# Designing an antibody Fv against general stress protein

Our target is general stress protein: MGIFDSVFGKKDKTVKEKKELPWIQLESMDQLEAIAENSKSKTQVIYKHSSTCGISRMVLNMFTEGYDTDLDIDLYFLTIQHHRDVSNAIEDKFGVRHESPQLLVLKNGEVVFHTSHGAIADTDFTQYL

Our starting Fv, numbered sequentially along each chain: VH: QVQLVQSGAEVKKPGASVKVSCKAFGYTFTRHHMHWVRQAPGQGLEWVGAIRLRNGYTNYAQKFQGRVTMTRDTSISTAYMELSRLRSDDTAVYYCARGEPNRSYMGIWGQGTMVTVSS VL: DIQMTQSPSSVSASVGDRVTIACRASESYIKEVNWYQQRPGKAPQLLIYADSNLQSGVPSRFSGSGSGTDFTLTINSLQPEDFATYYCQQRFLGIYTFGGGTKLEIK

This is the structural model for those sequences.
Amino acid sequence: MGIFDSVFGKKDKTVKEKKELPWIQLESMDQLEAIAENSKSKTQVIYKHSSTCGISRMVLNMFTEGYDTDLDIDLYFLTIQHHRDVSNAIEDKFGVRHESPQLLVLKNGEVVFHTSHGAIADTDFTQYL
Amino acid sequence: QVQLVQSGAEVKKPGASVKVSCKAFGYTFTRHHMHWVRQAPGQGLEWVGAIRLRNGYTNYAQKFQGRVTMTRDTSISTAYMELSRLRSDDTAVYYCARGEPNRSYMGIWGQGTMVTVSS
Amino acid sequence: DIQMTQSPSSVSASVGDRVTIACRASESYIKEVNWYQQRPGKAPQLLIYADSNLQSGVPSRFSGSGSGTDFTLTINSLQPEDFATYYCQQRFLGIYTFGGGTKLEIK
């Protein structure tokens, strides 16, 4: 899905290749249970995107540019405004205060790292593999 | 003992390029980031950019975009910074500094490399 | 980019004094500020990370605090070896910026 390649509009230069991330859409509560279970054998990442937050699109673009597509992780995308029930459930299930935007890393059924806002753009998953 | 050792001082003419090296000792090179920070004589610290050493992803200060290239050779635990189209106001000490994934601080610094740009 | 404004640009103080250095961010989006000491002719050294955490080996007379846009570094009971320049630093959206520095001179 190339939808996020154009979030900030196309640049008028040919400096970088278009980069498509292996997003899995997070849309249901059943997926949260599966994420928690799958995190026992493979690192799970949840990206909570805000469609109304002023810096969210810049953060997503920079995260995308820095993401290593060779990582052995499952990368989930949640649009907060479209699935508020799932967004609320993440806070309830894992005990992590909601932020917008927010990134969470899960291993062994637990959140082992989370960050928000501009710090998302600098996330490096190396230590969570 | 963890340390960063940089290449020696350089004298360059305007329009040339310079490539500074930074060799890491005492830790797993690819688990970290490398920053480059410069300091003109009598001036403060100026961030130039950073590289993630595992995969080579770079991020540069806007001022240097298009003139700086940061690379690494993981086989010899060495990071590089190349600055092109040098001008006299690029005269500075260039430091490498180790960064940590998911942290904003720079905990280990090299000794610095003086780069002098003069006609 | 977020600007980090340090004040004062220089300060003279006596051994034993308490010194406070301020750092103000142009935006409240920053999450944390780090502090560095640079002695004359030397590379910078990390003193305090994430606002208030002392780096290993840093004397307890150094402390950091702050939130929002206003951050401070405090040196209690100033010692002769504290003669140096101090820098704050932050990261936002992958861009790192330093304050302009505060030169501490011992009277």

Every structure and binding effect here is a computed prediction, and nothing has been measured.

## Mutant 1

We begin with three replacements: heavy-chain Asn102 to His, light-chain Leu93 to Thr and light-chain Gly94 to Trp. The asparagine touches target Phe113 and hydrogen-bonds to the backbone of target Asp124. The leucine rests against target Val59, Met62 and Gly118, and the glycine backbone bonds to target Asp122.

Predicted affinity falls, so the starting design remains our template, the best design so far. The mutant has no reliable pose. Lost hydrophobic contact or crowding could be responsible, but we cannot separate the replacements.

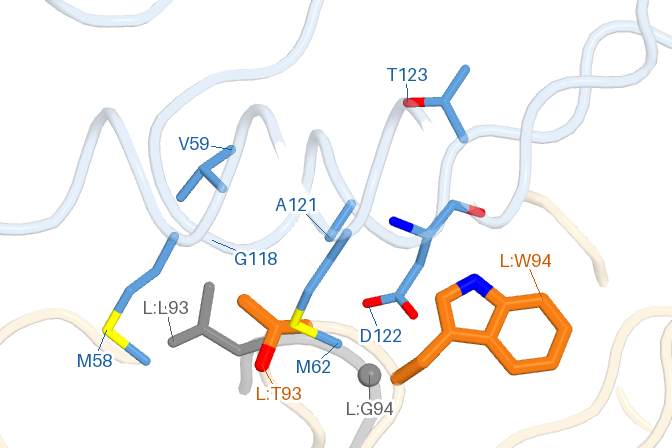
Light-chain Leu93 to Thr and Gly94 to Trp are overlaid on the template's pose near target Val59, Met62 and Asp122, with old side chains gray, new ones orange and target residues blue. Here and below, any dashes link polar atoms that lie close in one sampled model; the description keeps to bonds found in a majority of the models.

## Mutant 2

Next is heavy-chain Arg52 to Glu, in CDR-H2. The arginine hydrogen-bonds to the target backbone at Asp122 and Thr123.

This mutant underperforms in silico, and its placement is uncertain. Glutamate cannot donate hydrogen bonds to backbone carbonyls, and its charge probably suits this acidic stretch poorly.

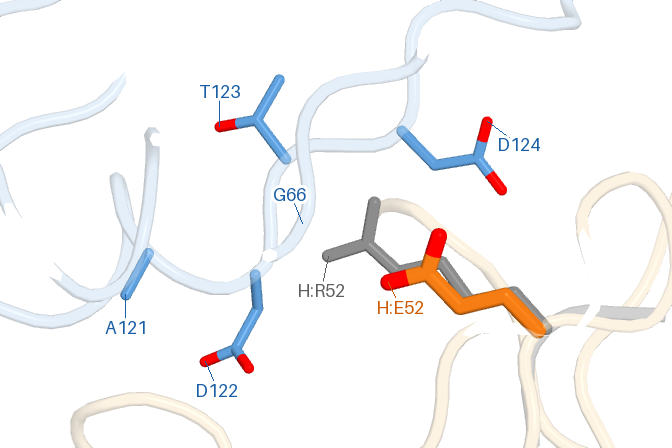
Heavy-chain Arg52 to Glu is overlaid on the template's pose beside target Asp122, Thr123 and Asp124.

## Mutant 3

Now take heavy-chain Asn102 to Asp alone. This is the CDR-H3 residue that meets target Phe113 and Asp124.

We get what is expected to be a weaker binder, with no dependable pose. The shape hardly changes, so the likely trouble is trading a hydrogen-bond donor for a negative charge beside target Asp124.

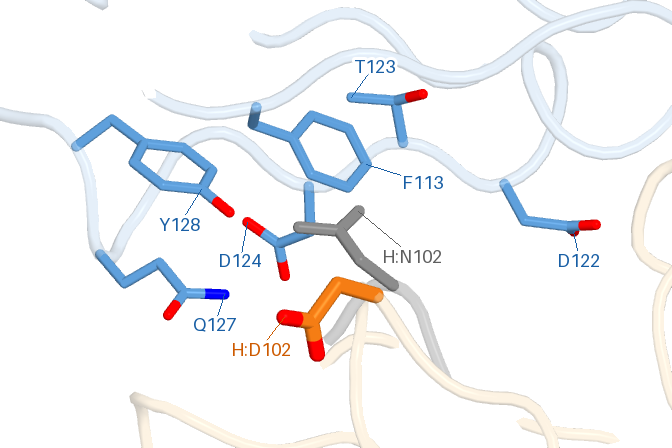
Heavy-chain Asn102 to Asp is laid onto the template's pose near target Phe113 and Asp124.

## Mutant 4

Here we combine heavy-chain Arg52 to Ser, Arg54 to Ile and Asn102 to Ala. You have seen the first and last bonding to the target backbone. Arg54, in CDR-H2, forms a salt bridge with target Asp68 and touches target Thr126.

The modelled interface deteriorates, and no clear binding mode emerges. Stripping out polar contacts is a plausible cause, though no single replacement can be blamed.

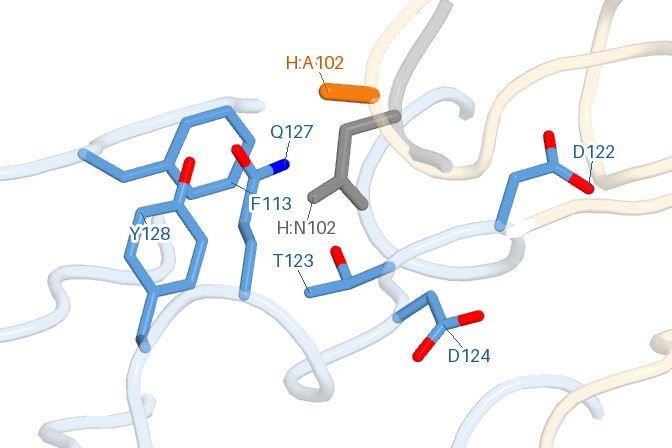
Heavy-chain Asn102 to Ala is superimposed on the template's pose near target Phe113 and Asp124.

## Mutant 5

Consider heavy-chain Arg103 to Lys, at a CDR-H3 position that makes no consistent contact with the target.

Predicted affinity rises sharply, and this becomes the template. The lysine has no lasting target contact either, and light-chain Gly94 loses its backbone bond to target Asp122. The contacts do not explain the gain.

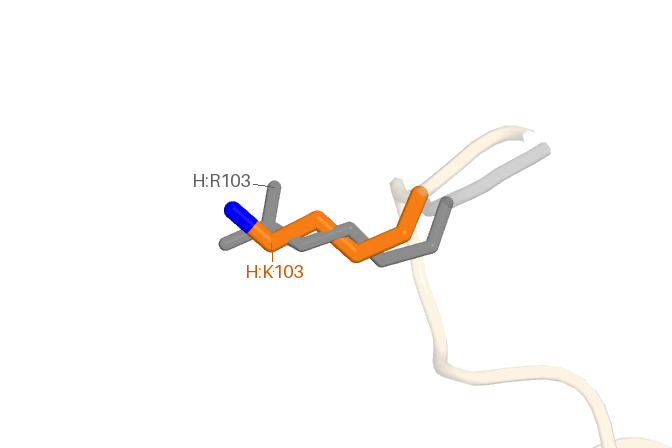
Heavy-chain Arg103 to Lys is shown, with no target residue near enough to draw.

## Mutant 6

In the same loop we have heavy-chain Pro101 to Tyr. The proline lies against target Asp124.

The mutant underperforms badly in silico and cannot be placed with confidence. Tyrosine may be too bulky here, or the loop may need proline's rigidity.

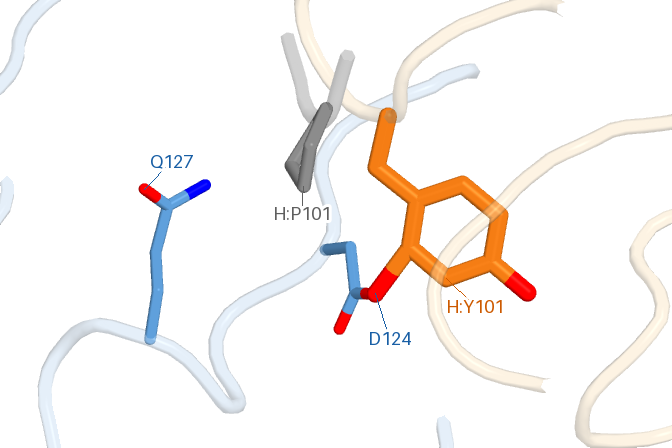
Heavy-chain Pro101 to Tyr appears beside target Asp124 and Gln127.

## Mutant 7

This one carries heavy-chain Arg52 to Lys, with light-chain Phe92 to Tyr and Leu93 to Phe in CDR-L3. The arginine engages target Asp122 through Asp124. The phenylalanine contacts target Ile55 and Gly118, while the leucine nestles among target Met58, Val59, Met62, Gly118 and Ala121.

Predicted affinity falls steeply, leaving no trustworthy pose. Each replacement keeps its broad chemical class, which suggests that exact shape or bonding geometry matters at one or more of these sites.

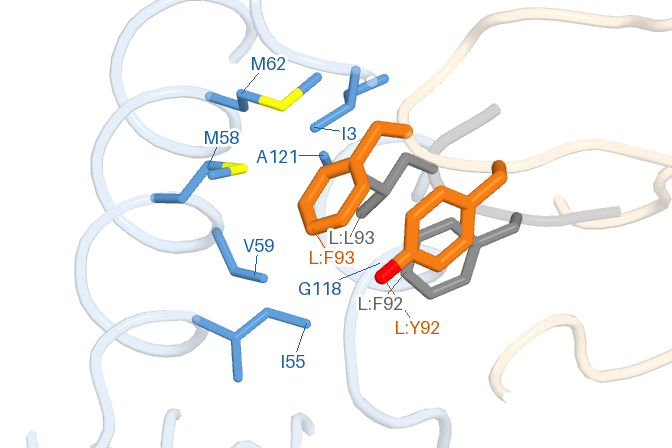
Light-chain Phe92 to Tyr and Leu93 to Phe are shown with target Ile55, Met58, Val59 and Met62.

## Mutant 8

We move to CDR-L1 for light-chain Lys31 to Glu. The lysine leans on target His117.

Predicted affinity holds about level, and we keep the template. The pose shifts, the glutamate grazes target Ala119, heavy-chain Tyr57 reaches target Glu65, and light-chain Gly94 regains its bond to target Asp122. The position seems to tolerate either charge.

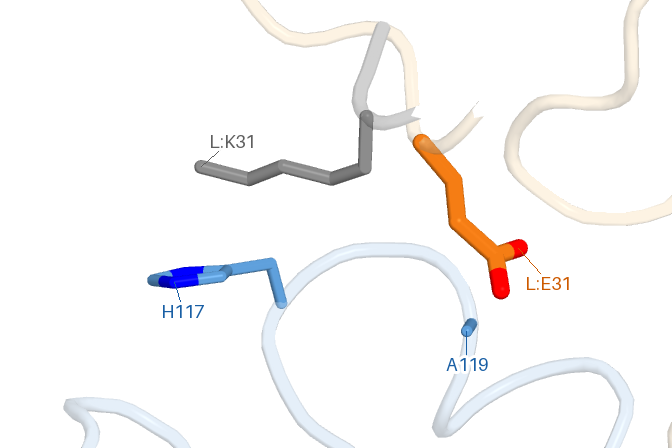
Light-chain Lys31 to Glu is drawn with target His117 and Ala119.

## Mutant 9

Back in CDR-H2, the replacement is heavy-chain Tyr57 to Gln. The tyrosine sits against target Gly66.

This is expected to be a much weaker binder, and its pose is unresolved. Glycine leaves the helix backbone exposed, and a flat ring probably covers that surface better than a flexible amide does.

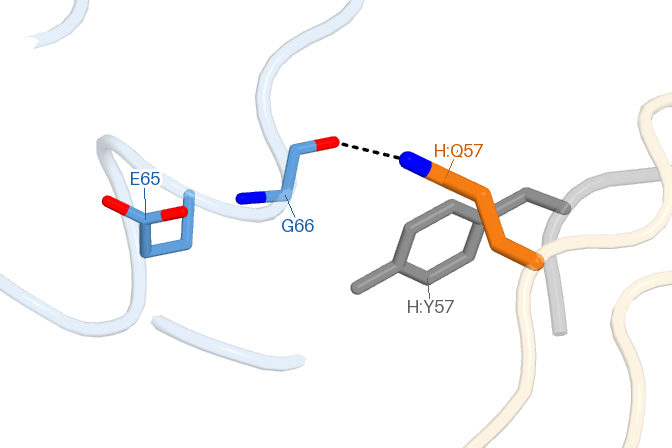
Heavy-chain Tyr57 to Gln appears next to target Glu65 and Gly66.

## Mutant 10

Close by is heavy-chain Asn55 to Ser. The asparagine only brushes target Asp68.

The modelled interface improves, so the serine joins heavy-chain Lys103 in the template. Its own contact with target Asp68 is just as faint, and the changes lie elsewhere. Heavy-chain Arg52 moves a backbone bond from target Asp122 to Gly66, heavy-chain Tyr57 gains target Glu65, and heavy-chain Asn102 loses packing against target Asp124. Light-chain Tyr29 switches from target Ile55 to Phe4. Perhaps a smaller side chain lets CDR-H2 settle more comfortably.

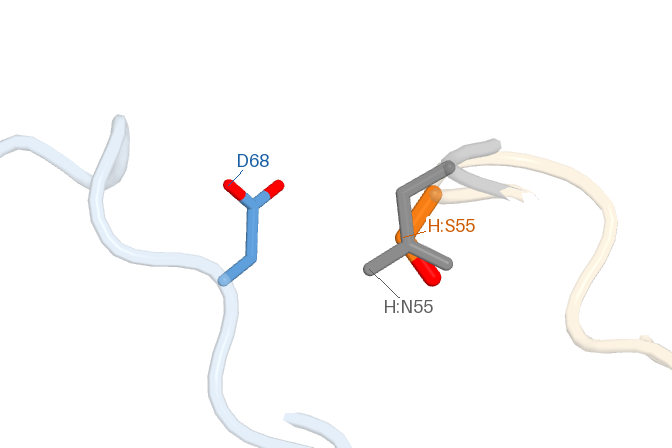
Heavy-chain Asn55 to Ser is shown near target Asp68, with the old binder laid onto the new pose.

## Mutant 11

Now we have heavy-chain Arg31 to Ser, heavy-chain Asn102 to Glu and light-chain Tyr29 to Phe. The arginine, in CDR-H1, skims target Thr126 and Gln127. The asparagine still meets target Phe113 and the Asp124 backbone, and the tyrosine, in CDR-L1, touches target Phe4.

Predicted affinity falls a long way, with no credible pose to inspect. Mutant 3 makes the new acid a suspect, but this combination does not isolate it.

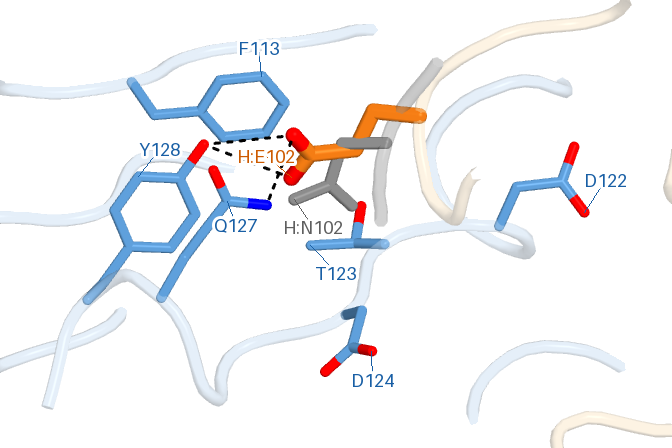
Heavy-chain Asn102 to Glu is drawn among target Phe113, Asp122 and Asp124.

## Mutant 12

Next comes heavy-chain Ser55 to Lys, where the serine is just within reach of target Asp68.

The modelled interface deteriorates markedly. The lysine does form a salt bridge with target Asp68, but the pose shifts and heavy-chain Arg54 loses its own bridge to that residue. The contact changes we saw in mutant 10 also largely reverse. A long cation here apparently competes with its neighbour, so always ask what a new salt bridge displaces.

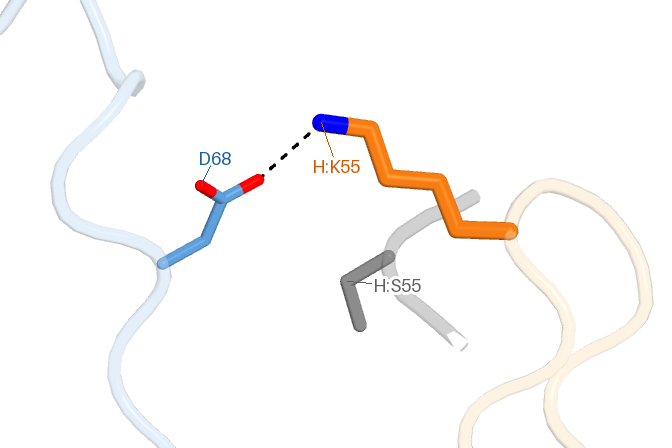
Heavy-chain Ser55 to Lys is shown beside target Asp68.

## Mutant 13

Take heavy-chain Tyr57 to Asn. In the current template, the tyrosine covers target Glu65 and Gly66.

In silico, the mutant underperforms by a wide margin and finds no convincing pose. As with glutamine, an amide seems a poor substitute for the broad aromatic surface.

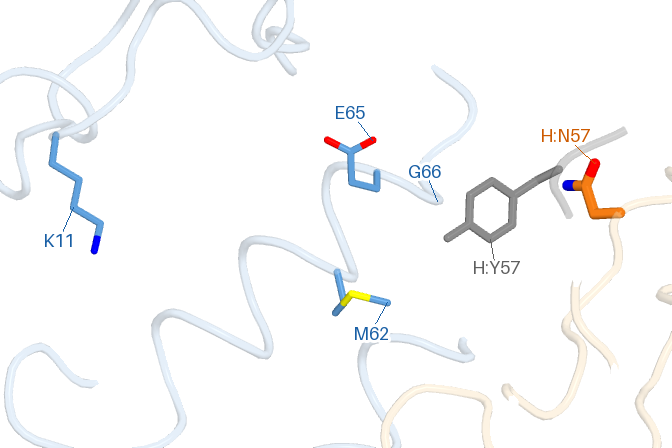
Heavy-chain Tyr57 to Asn appears with target Met62, Glu65 and Gly66.

## Mutant 14

Here heavy-chain His33 to Lys comes with light-chain Tyr29 to Phe and Lys31 to Glu. The histidine, in CDR-H1, hydrogen-bonds to target Asp124. The tyrosine contacts target Phe4, and the light-chain lysine just reaches target His117.

Predicted affinity rises, and all three replacements enter the template. Heavy-chain Lys33 forms a salt bridge with target Asp122, light-chain Phe29 meets target Ile55, and light-chain Glu31 brushes target Ala119. Among other adjustments, heavy-chain Arg52 gains a bond to the backbone of target Ala121, while heavy-chain Pro101 leaves target Asp124.

The salt bridge is an appealing explanation, especially as the glutamate alone made little difference on an earlier template. Still, the credit belongs to the group.

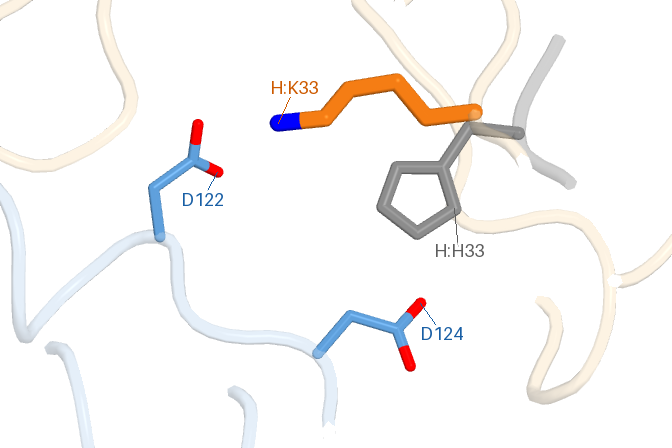
Heavy-chain His33 to Lys is drawn with target Asp122 and Asp124.

## Mutant 15

In CDR-L3 we have light-chain Arg91 to Lys. The arginine lies against target Asp122 and forms a salt bridge with it.

This mutant is expected to be a weaker binder, although lysine keeps both interactions. Heavy-chain Arg52 trades its backbone bond at target Ala121 for a bridge to Asp122, and light-chain Leu93 moves from target Val59 to Met62. Arginine's broader head may hold the surroundings in a better arrangement.

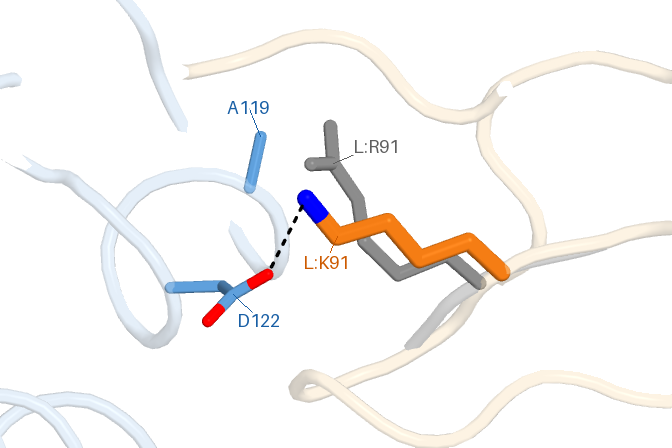
Light-chain Arg91 to Lys appears near target Ala119 and Asp122.

## Mutant 16

Now look at heavy-chain Arg52 to Ser alone. The arginine bonds to the target backbone at Gly66, Ala121 and Thr123, and rests against target Asp124.

Predicted affinity falls heavily, and the binding mode becomes uncertain. Serine is presumably too short to link these separate stretches of the target.

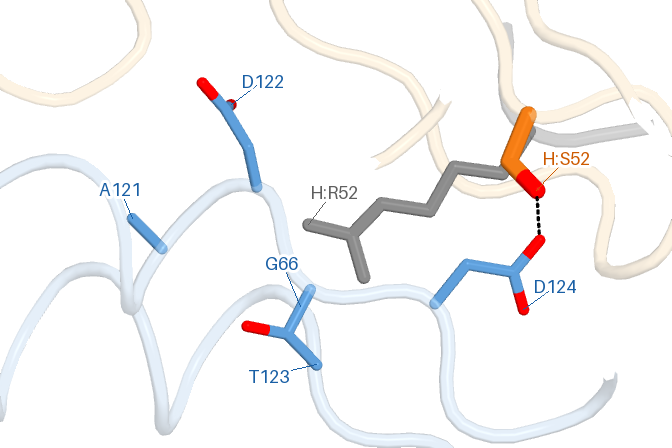
Heavy-chain Arg52 to Ser is shown with target Gly66, Ala121, Thr123 and Asp124.

## What this target wants

The best design overall is mutant 14, which is expected to be a much stronger binder than the start. It carries heavy-chain His33 to Lys, Asn55 to Ser and Arg103 to Lys, plus light-chain Tyr29 to Phe and Lys31 to Glu.

Here is its sequence: VH: QVQLVQSGAEVKKPGASVKVSCKAFGYTFTRHKMHWVRQAPGQGLEWVGAIRLRSGYTNYAQKFQGRVTMTRDTSISTAYMELSRLRSDDTAVYYCARGEPNKSYMGIWGQGTMVTVSS VL: DIQMTQSPSSVSASVGDRVTIACRASESFIEEVNWYQQRPGKAPQLLIYADSNLQSGVPSRFSGSGSGTDFTLTINSLQPEDFATYYCQQRFLGIYTFGGGTKLEIK

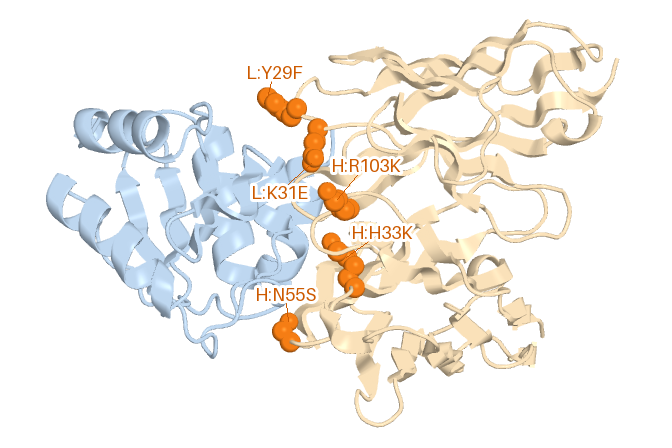
The whole final complex shows the target in pale blue and the binder in pale orange, with side chains that differ from the start as orange spheres.

The predictions favor cations and hydrogen-bond donors facing the target's acidic surface. Heavy-chain Lys33 and light-chain Arg91 pair with target Asp122, and heavy-chain Arg54 pairs with target Asp68. Heavy-chain Arg52 and Asn102 hold the target backbone.

They also favor an aromatic ring at heavy-chain 57, over target Glu65 and Gly66, and a small residue at heavy-chain 55. Lysine is preferred to arginine at heavy-chain 103, for reasons the contacts do not reveal. Hydrophobic light-chain Phe29, Phe92 and Leu93 cover the patch around target Ile55, Met58 and Val59, although none is tested alone.

What should you avoid? The predictions argue against acids at heavy-chain 52 and 102, serine at heavy-chain 52, amides at heavy-chain 57 and tyrosine in place of heavy-chain Pro101. They also disfavor lysine at heavy-chain 55 and light-chain 91, even though it forms a salt bridge at both. Positive charge appears to help only where its shape and reach suit the neighbouring contacts.